Designing a minibinder against a cyanobacterial FHA domain protein

The target was an FHA domain-containing protein from Cyanobacteriota, possibly one domain of a longer chain. Its site combined several loops, parts of strands and a helix near the C-terminus.

Target sequence: MQSVINQLLYGAAQAPQAITLSLRYLSQDIPVQQWTFTDQAVIKIGRSPDNHIVLHSSVVSRYHLEVRQAASKWKLVNFSNNGTYLQGQPITQASVVDGMIIRLAASGPHLQIHLGTAALNPMFKNGLNHKSIEQAAKAI

Starting binder, 94 residues: MSLEEKAEKLRKVALLVELLFAVVNELREGKEFDKAEYLRIVERLESNVKSPELKAMAEIVKAKVRGGIGLDEKIQKKFDNHEALEKEVEKEVQ

In silico complex, binder last:
């Protein structure tokens, strides 16, 4: 019937792709902190402890942006009045490209984003579930 | 210094700065936090820092946690400018 036809037309269910976000300082290619997600369709980023990634810089809004997955594609959605910047340009939303670097606020921290097998590179695997820098510091 | 040693030092110094951010934000908002734990971690990370500016900032934040003294406006401005703090961290690993 209709459900069988839909299954035939759309094929196998789309699985979430791995995504890794890395905090990087401007002139260094060495990540300060990394967060890897394998089963998360919406990743919330901001200064509030309610986020999945918690960044404490005062220019980061409490709820700054989200990284959302739909149909195996990732996009960024900005909620901050201080802005989210891609290549020096403020965005309201943007498709995620592997290796993309964004900046939270015009003078704030940089995050680099890796997708798929690049996100699973052992160099980027560290303590999953550390959602904040102070949690990572406590583990040292 | 090897690349691995530089990377480890960079991470420790940057974690100190981010932790100082967190403490300053908690103090500004009047929130309860585990003061003893934060002080212990700050002191551990601070031992890897040579910058007089970063040491001074850490000492002022620790004093505020211990005694409830208000933050210096000059120090607050540095926490409002992430780029300035990034430059201090980079000096540690030059």
């Amino acid at each position: 019937m209709q459900s069988v036809i839909n299954q035939l037309l759309y094929g196998a269910a789309q699985a979430p792709q791995a995504i890794t976000l890395s905090l990087r300082y401007l002139s260094q290619d060495i990540p300060v902190q990394q967060w890897t997600f394998t089963d998360q369709a919406v990743i919330k980023i901001g200064r509030s402890p309610d986020n999945h990634i918690v960044l404490h810089s005062s220019v980061v809004s409490r709820y700054h942006l989200e990284v959302r997955q739909a149909a195996s594609k990732w996009k960024l959605v900005n909620f901050s009045n201080n802005g989210t910047y891609l290549q020096g340009q403020p965005i309201t939303q943007a498709s995620v490209v592997d290796g993309m670097i964004i900046r939270l606020a015009a003078s704030g921290p940089h995050l680099q984003i890796h997708l798929g097998t690049a996100a699973l590179n052992p160099m980027f695997k560290n303590g999953l579930n550390h959602k904040s820098i102070e949690q990572a510091a406590k583990a040292i | 210094m090897s690349l691995e040693e530089k990377a480890e030092k960079l991470r420790k110094v940057a974690l100190l700065v981010e932790l100082l951010f967190a403490v300053v934000n908690e103090l500004r908002e009047g929130k309860e936090f585990d003061k003893a734990e934060y002080l212990r971690i700050v002191e551990r990370l601070e031992s890897n820092v040579k910058s007089p500016e970063l040491k001074a900032m850490a000492e002022i934040v620790k004093a505020k946690v211990r005694g409830g003294i208000g933050l210096d406006e000059k120090i607050q401005k540095k926490f409002d400018n992430h780029e300035a703090l990034e430059k201090e961290v980079e000096k540690e690993v030059q």

The binder's helix 1 ran past the target's Y25, H56 and R47, helix 2 met the target's C-terminal end, and helix 5 lay against the target's Y25 and P109. All structures and outcomes here were computed by a model rather than measured. Each variant was compared with its parent, the best design up to that point, and swaps always refer to the binder.

1. E86L/V93A changed two helix 5 residues: E86 lay against the target's Y25, and V93 grazed its Q28. The predicted interface was likely worse than the parent's. The variant had no reliable pose, so neither swap could be singled out, and the parent stayed.

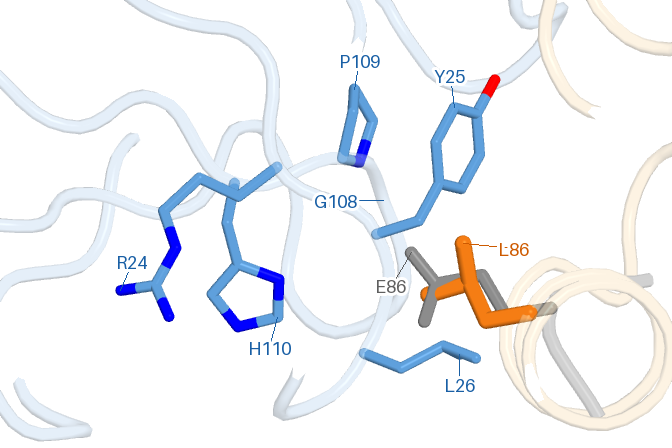
E86L near the target's Y25, L26 and H110, with the old side chain gray, the new one orange and target residues blue. Throughout, dashed lines are the polar contacts of just the one model drawn; a bond that most other predictions lack is treated as absent in the text.

2. A14F/E18L altered helix 1, where A14 touched the target's Y25 and V32, and E18 hydrogen-bonded to that tyrosine and touched the target's I133. Predicted binding weakened relative to the parent. The model could not place the variant with confidence. Phenylalanine may have crowded a small space, or the hydrogen bond may have been missed.

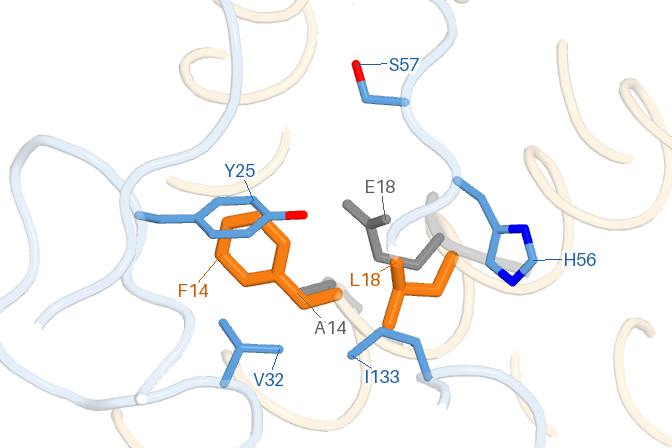
A14F/E18L laid onto the parent's pose, with the target's Y25, V32 and I133.

3. H82M/E86F replaced helix 5 residues resting on the target's G108 and P109 (H82) and Y25 (E86). The pair was predicted to weaken binding. No dependable pose emerged; these hydrophobic side chains perhaps removed useful polar groups.

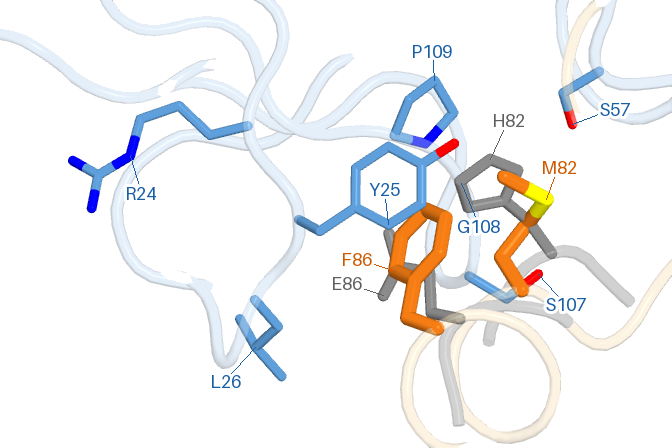
H82M/E86F beside the target's Y25, G108 and P109.

4. E29D/E86N shortened E29, a helix 1 residue salt-bridged to the target's R47, and replaced E86, which lay on the target's Y25. The modelled interface was likely poorer than the parent's. Its pose was uncertain. Both replacements were polar but shorter, so reach may have mattered.

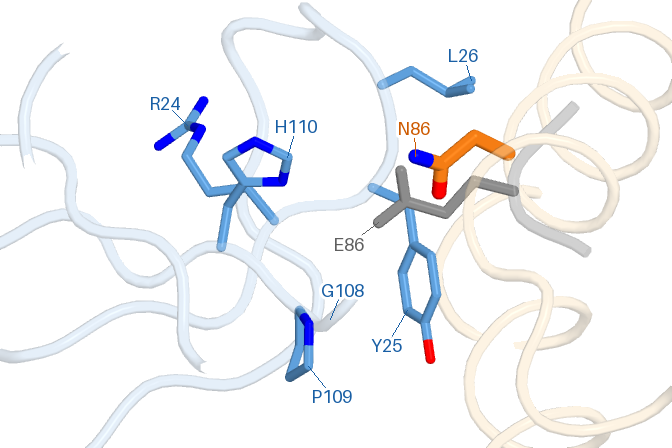
E86N near the target's Y25, L26 and H110.

5. A22K lengthened a helix 1 residue that touched the target's H56. Binding was predicted to improve relative to the parent. Lysine kept that contact and reached the target's E134, forming a salt bridge that plausibly explained the gain. This variant became the parent.

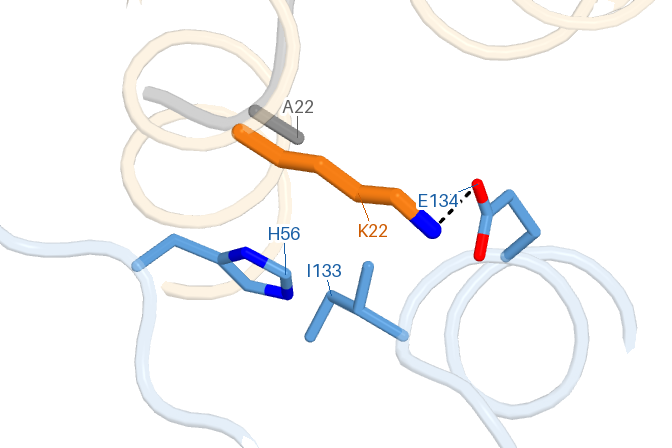
A22K with the target's H56, I133 and E134.

6. N25D/L45K changed N25 in helix 1, which touched the target's R47 and hydrogen-bonded to its H56 backbone, and L45 in helix 2, which only brushed the target's A137. The pair was predicted to strengthen binding. D25 formed a salt bridge with the target's R47, while K45 hydrogen-bonded to the target backbone at A137 and I140. Lysine suits the exposed carbonyls at a helix end, so either swap could have helped. Both were carried forward.

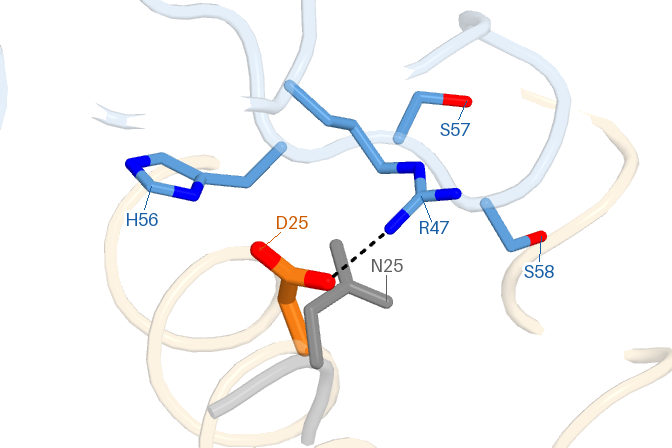
N25D among the target's R47, H56, S57 and S58.

7. I41N/H82Y replaced I41 in helix 2, which leaned on the target's K138, and H82, which touched the target's Y25, G108 and P109 and shared a backbone hydrogen bond with its S107. The predicted interface was far worse than the parent's. N41 held no steady contact, Y82 kept all but the target's Y25, and the binder shifted. Lost hydrophobic packing or the larger ring could have been responsible.

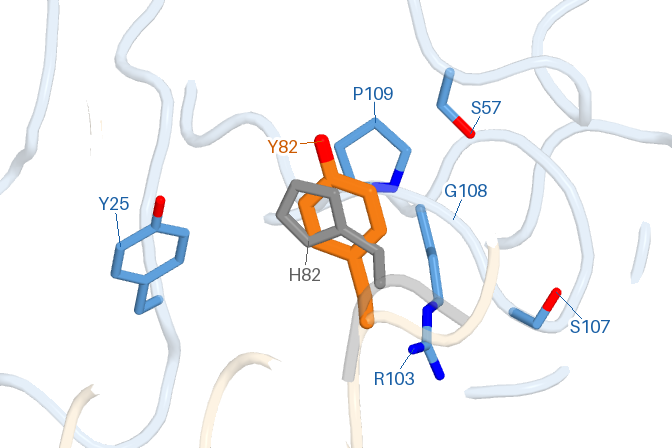
H82Y near the target's Y25, S107, G108 and P109.

8. E18W/E83D changed E18, which touched the target's L23 and I133 and hydrogen-bonded to its Y25, and E83 in helix 5, salt-bridged to the target's R103. Predicted binding improved over the parent. D83 kept the bridge, while W18 spread across the target's H56, I133, E134 and A137. The broad indole ring was a plausible source of the gain, though it was not tested alone. This variant became the parent.

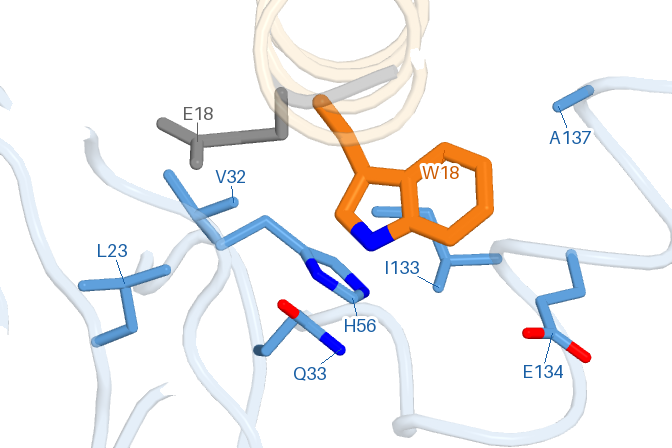
E18W with the target's H56, I133, E134 and A137.

9. I41V/E90D trimmed I41, which touched the target's K138, and E90 in helix 5, which touched its S27. The swaps were predicted to weaken binding. D90 hydrogen-bonded to the target's S27 and Q28, but V41 merely skimmed its A137, and the binder's D25 stopped packing against the target's H56. The new bonds apparently did not repay the lost packing.

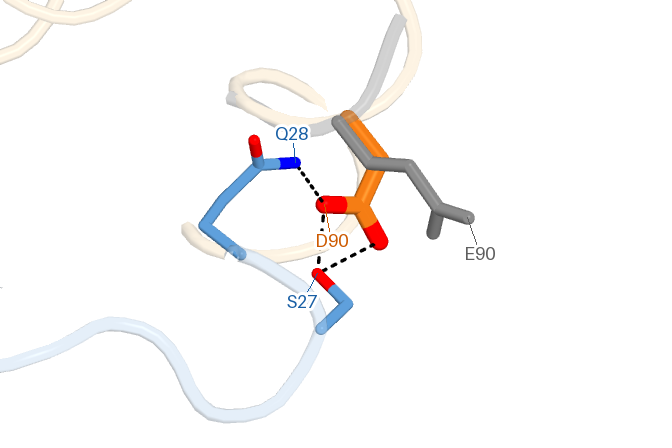
D90, from the E90D swap, beside the target's S27 and Q28.

10. E37K reversed the charge of a helix 2 residue with no lasting target contact. The computed interface was likely worse than the parent's. K37 reached the target's I140, but the binder's W18, D25 and I41 lost contacts with the target's E134, H56 and K138, respectively. The swap may have disturbed the fit elsewhere.

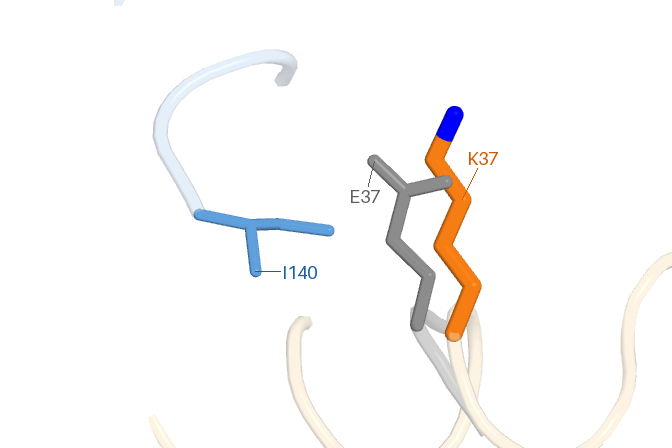
E37K beside the target's I140.

11. K22S/V93T replaced K22, which now touched only the target's H56, and V93, which rested on its Q28. Predicted binding fell sharply relative to the parent. No trustworthy pose remained. Both swaps exchanged nonpolar surface for a hydroxyl, which may have cost packing.

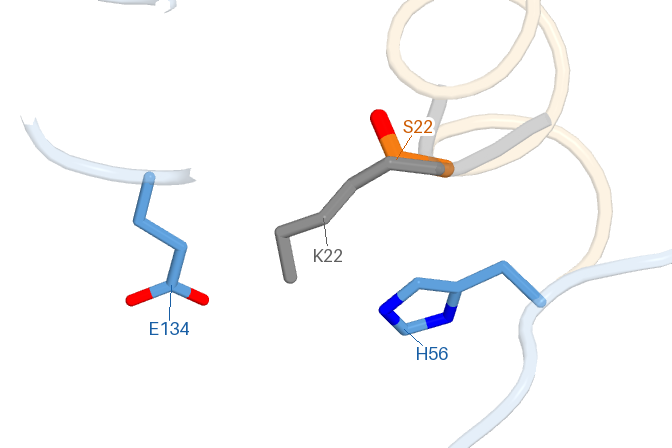
K22S laid onto the parent's pose, with the target's H56 and E134.

12. R28K changed a helix 1 arginine that lay on the target's S58 and hydrogen-bonded to its backbone, close to the like charge of the target's R47. The swap was predicted to weaken binding. Lysine hardly reached that serine and lost the bond. Since the charge was unchanged, arginine's reach and guanidinium group probably mattered.

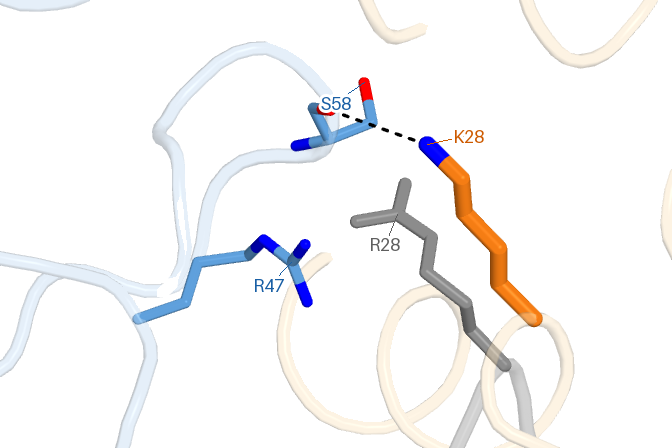
R28K near the target's R47 and S58.

13. E86K reversed the charge of E86, which in this parent lay on the target's Y25 and hydrogen-bonded to its H110 and L26 backbone. The predicted interface was much worse than the parent's. The model found no convincing pose. This single swap suggested a need for the carboxylate, which accepts hydrogen bonds as lysine's ammonium group cannot, and it fitted the earlier losses involving this position.

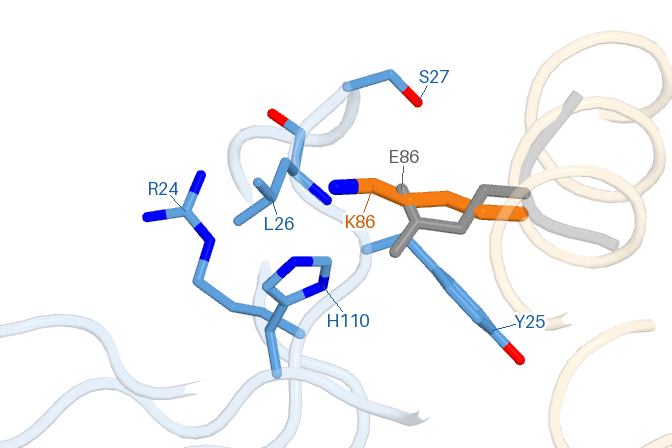
E86K laid onto the parent's pose, with the target's Y25, L26 and H110.

14. W18R/R28K replaced W18, which covered the target's H56, I133, E134 and A137, and R28, which bonded to the target's S58 backbone. Predicted binding weakened greatly relative to the parent. R18 touched the target's L23 and I133 and hydrogen-bonded to its Q33, while K28 again only grazed its S58. R28K alone had cost less, so losing the tryptophan's broad packing probably added to the damage.

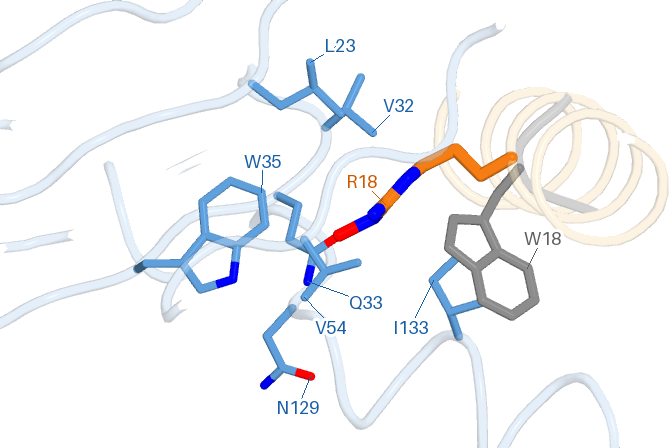
W18R near the target's L23, Q33 and I133.

15. F21S/E90L replaced F21 in helix 1, which lay across the target's H56 and S57, and E90, which touched its S27. The pair was predicted to weaken binding severely. The binder could not be placed reliably. Removing the aromatic ring may have left a gap, although the leucine could also have contributed.

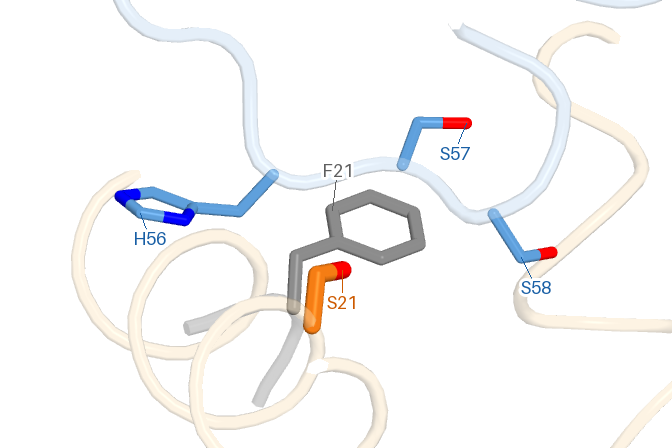
F21S beside the target's H56, S57 and S58.

16. K22S/E86M changed K22, on the target's H56, and E86, which engaged the target's Y25, L26 and H110. The modelled interface was far poorer than the parent's. Again there was no dependable pose. Methionine could not replace the carboxylate's hydrogen bonds, a likely cause, but K22S was never tested alone.

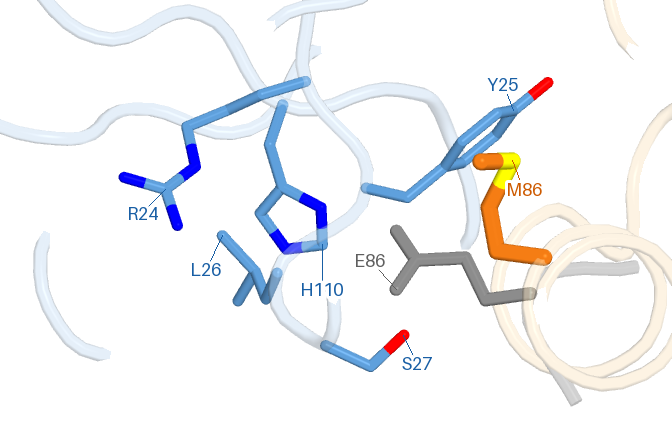
E86M laid onto the parent's pose, with the target's Y25, L26 and H110.

The best design was variant 8, carrying E18W/A22K/N25D/L45K/E83D. Its predicted binding was far better than the starting design's, and its interface was modelled with confidence.

Final binder: MSLEEKAEKLRKVALLVWLLFKVVDELREGKEFDKAEYLRIVERKESNVKSPELKAMAEIVKAKVRGGIGLDEKIQKKFDNHDALEKEVEKEVQ

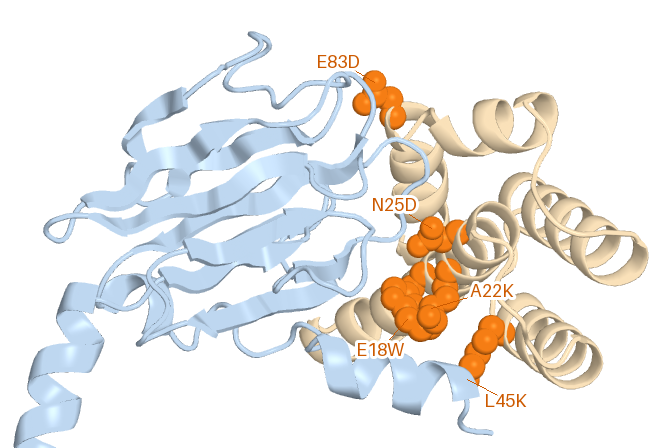
The final complex, with the target pale blue, the binder pale orange and side chains that differ from the start as orange spheres.

On helix 1, the predictions favored broad aromatic side chains: W18 between the target's H56 and C-terminal helix, and F21 over its H56 and S57. They favored lysine at binder position 22, although its bridge to the target's E134 did not persist. The binder's acidic D25 and E29 paired with the target's R47, and its R28 reached the target's S58 backbone.

On helix 2, the favored design had I41 against the target's K138 and K45 bonding to the nearby backbone. On helix 5, it had H82 against the target's S107 to P109, an acid at 83 facing the target's R103, and glutamate at 86, where every variant carrying a replacement fared worse.

The predictions argued most directly against lysine at binder positions 28, 37 and 86. With less certainty, because the swaps came in pairs, they also disfavored bulk at 14, smaller side chains at 21, 22 and 41, and leucine or arginine at 18.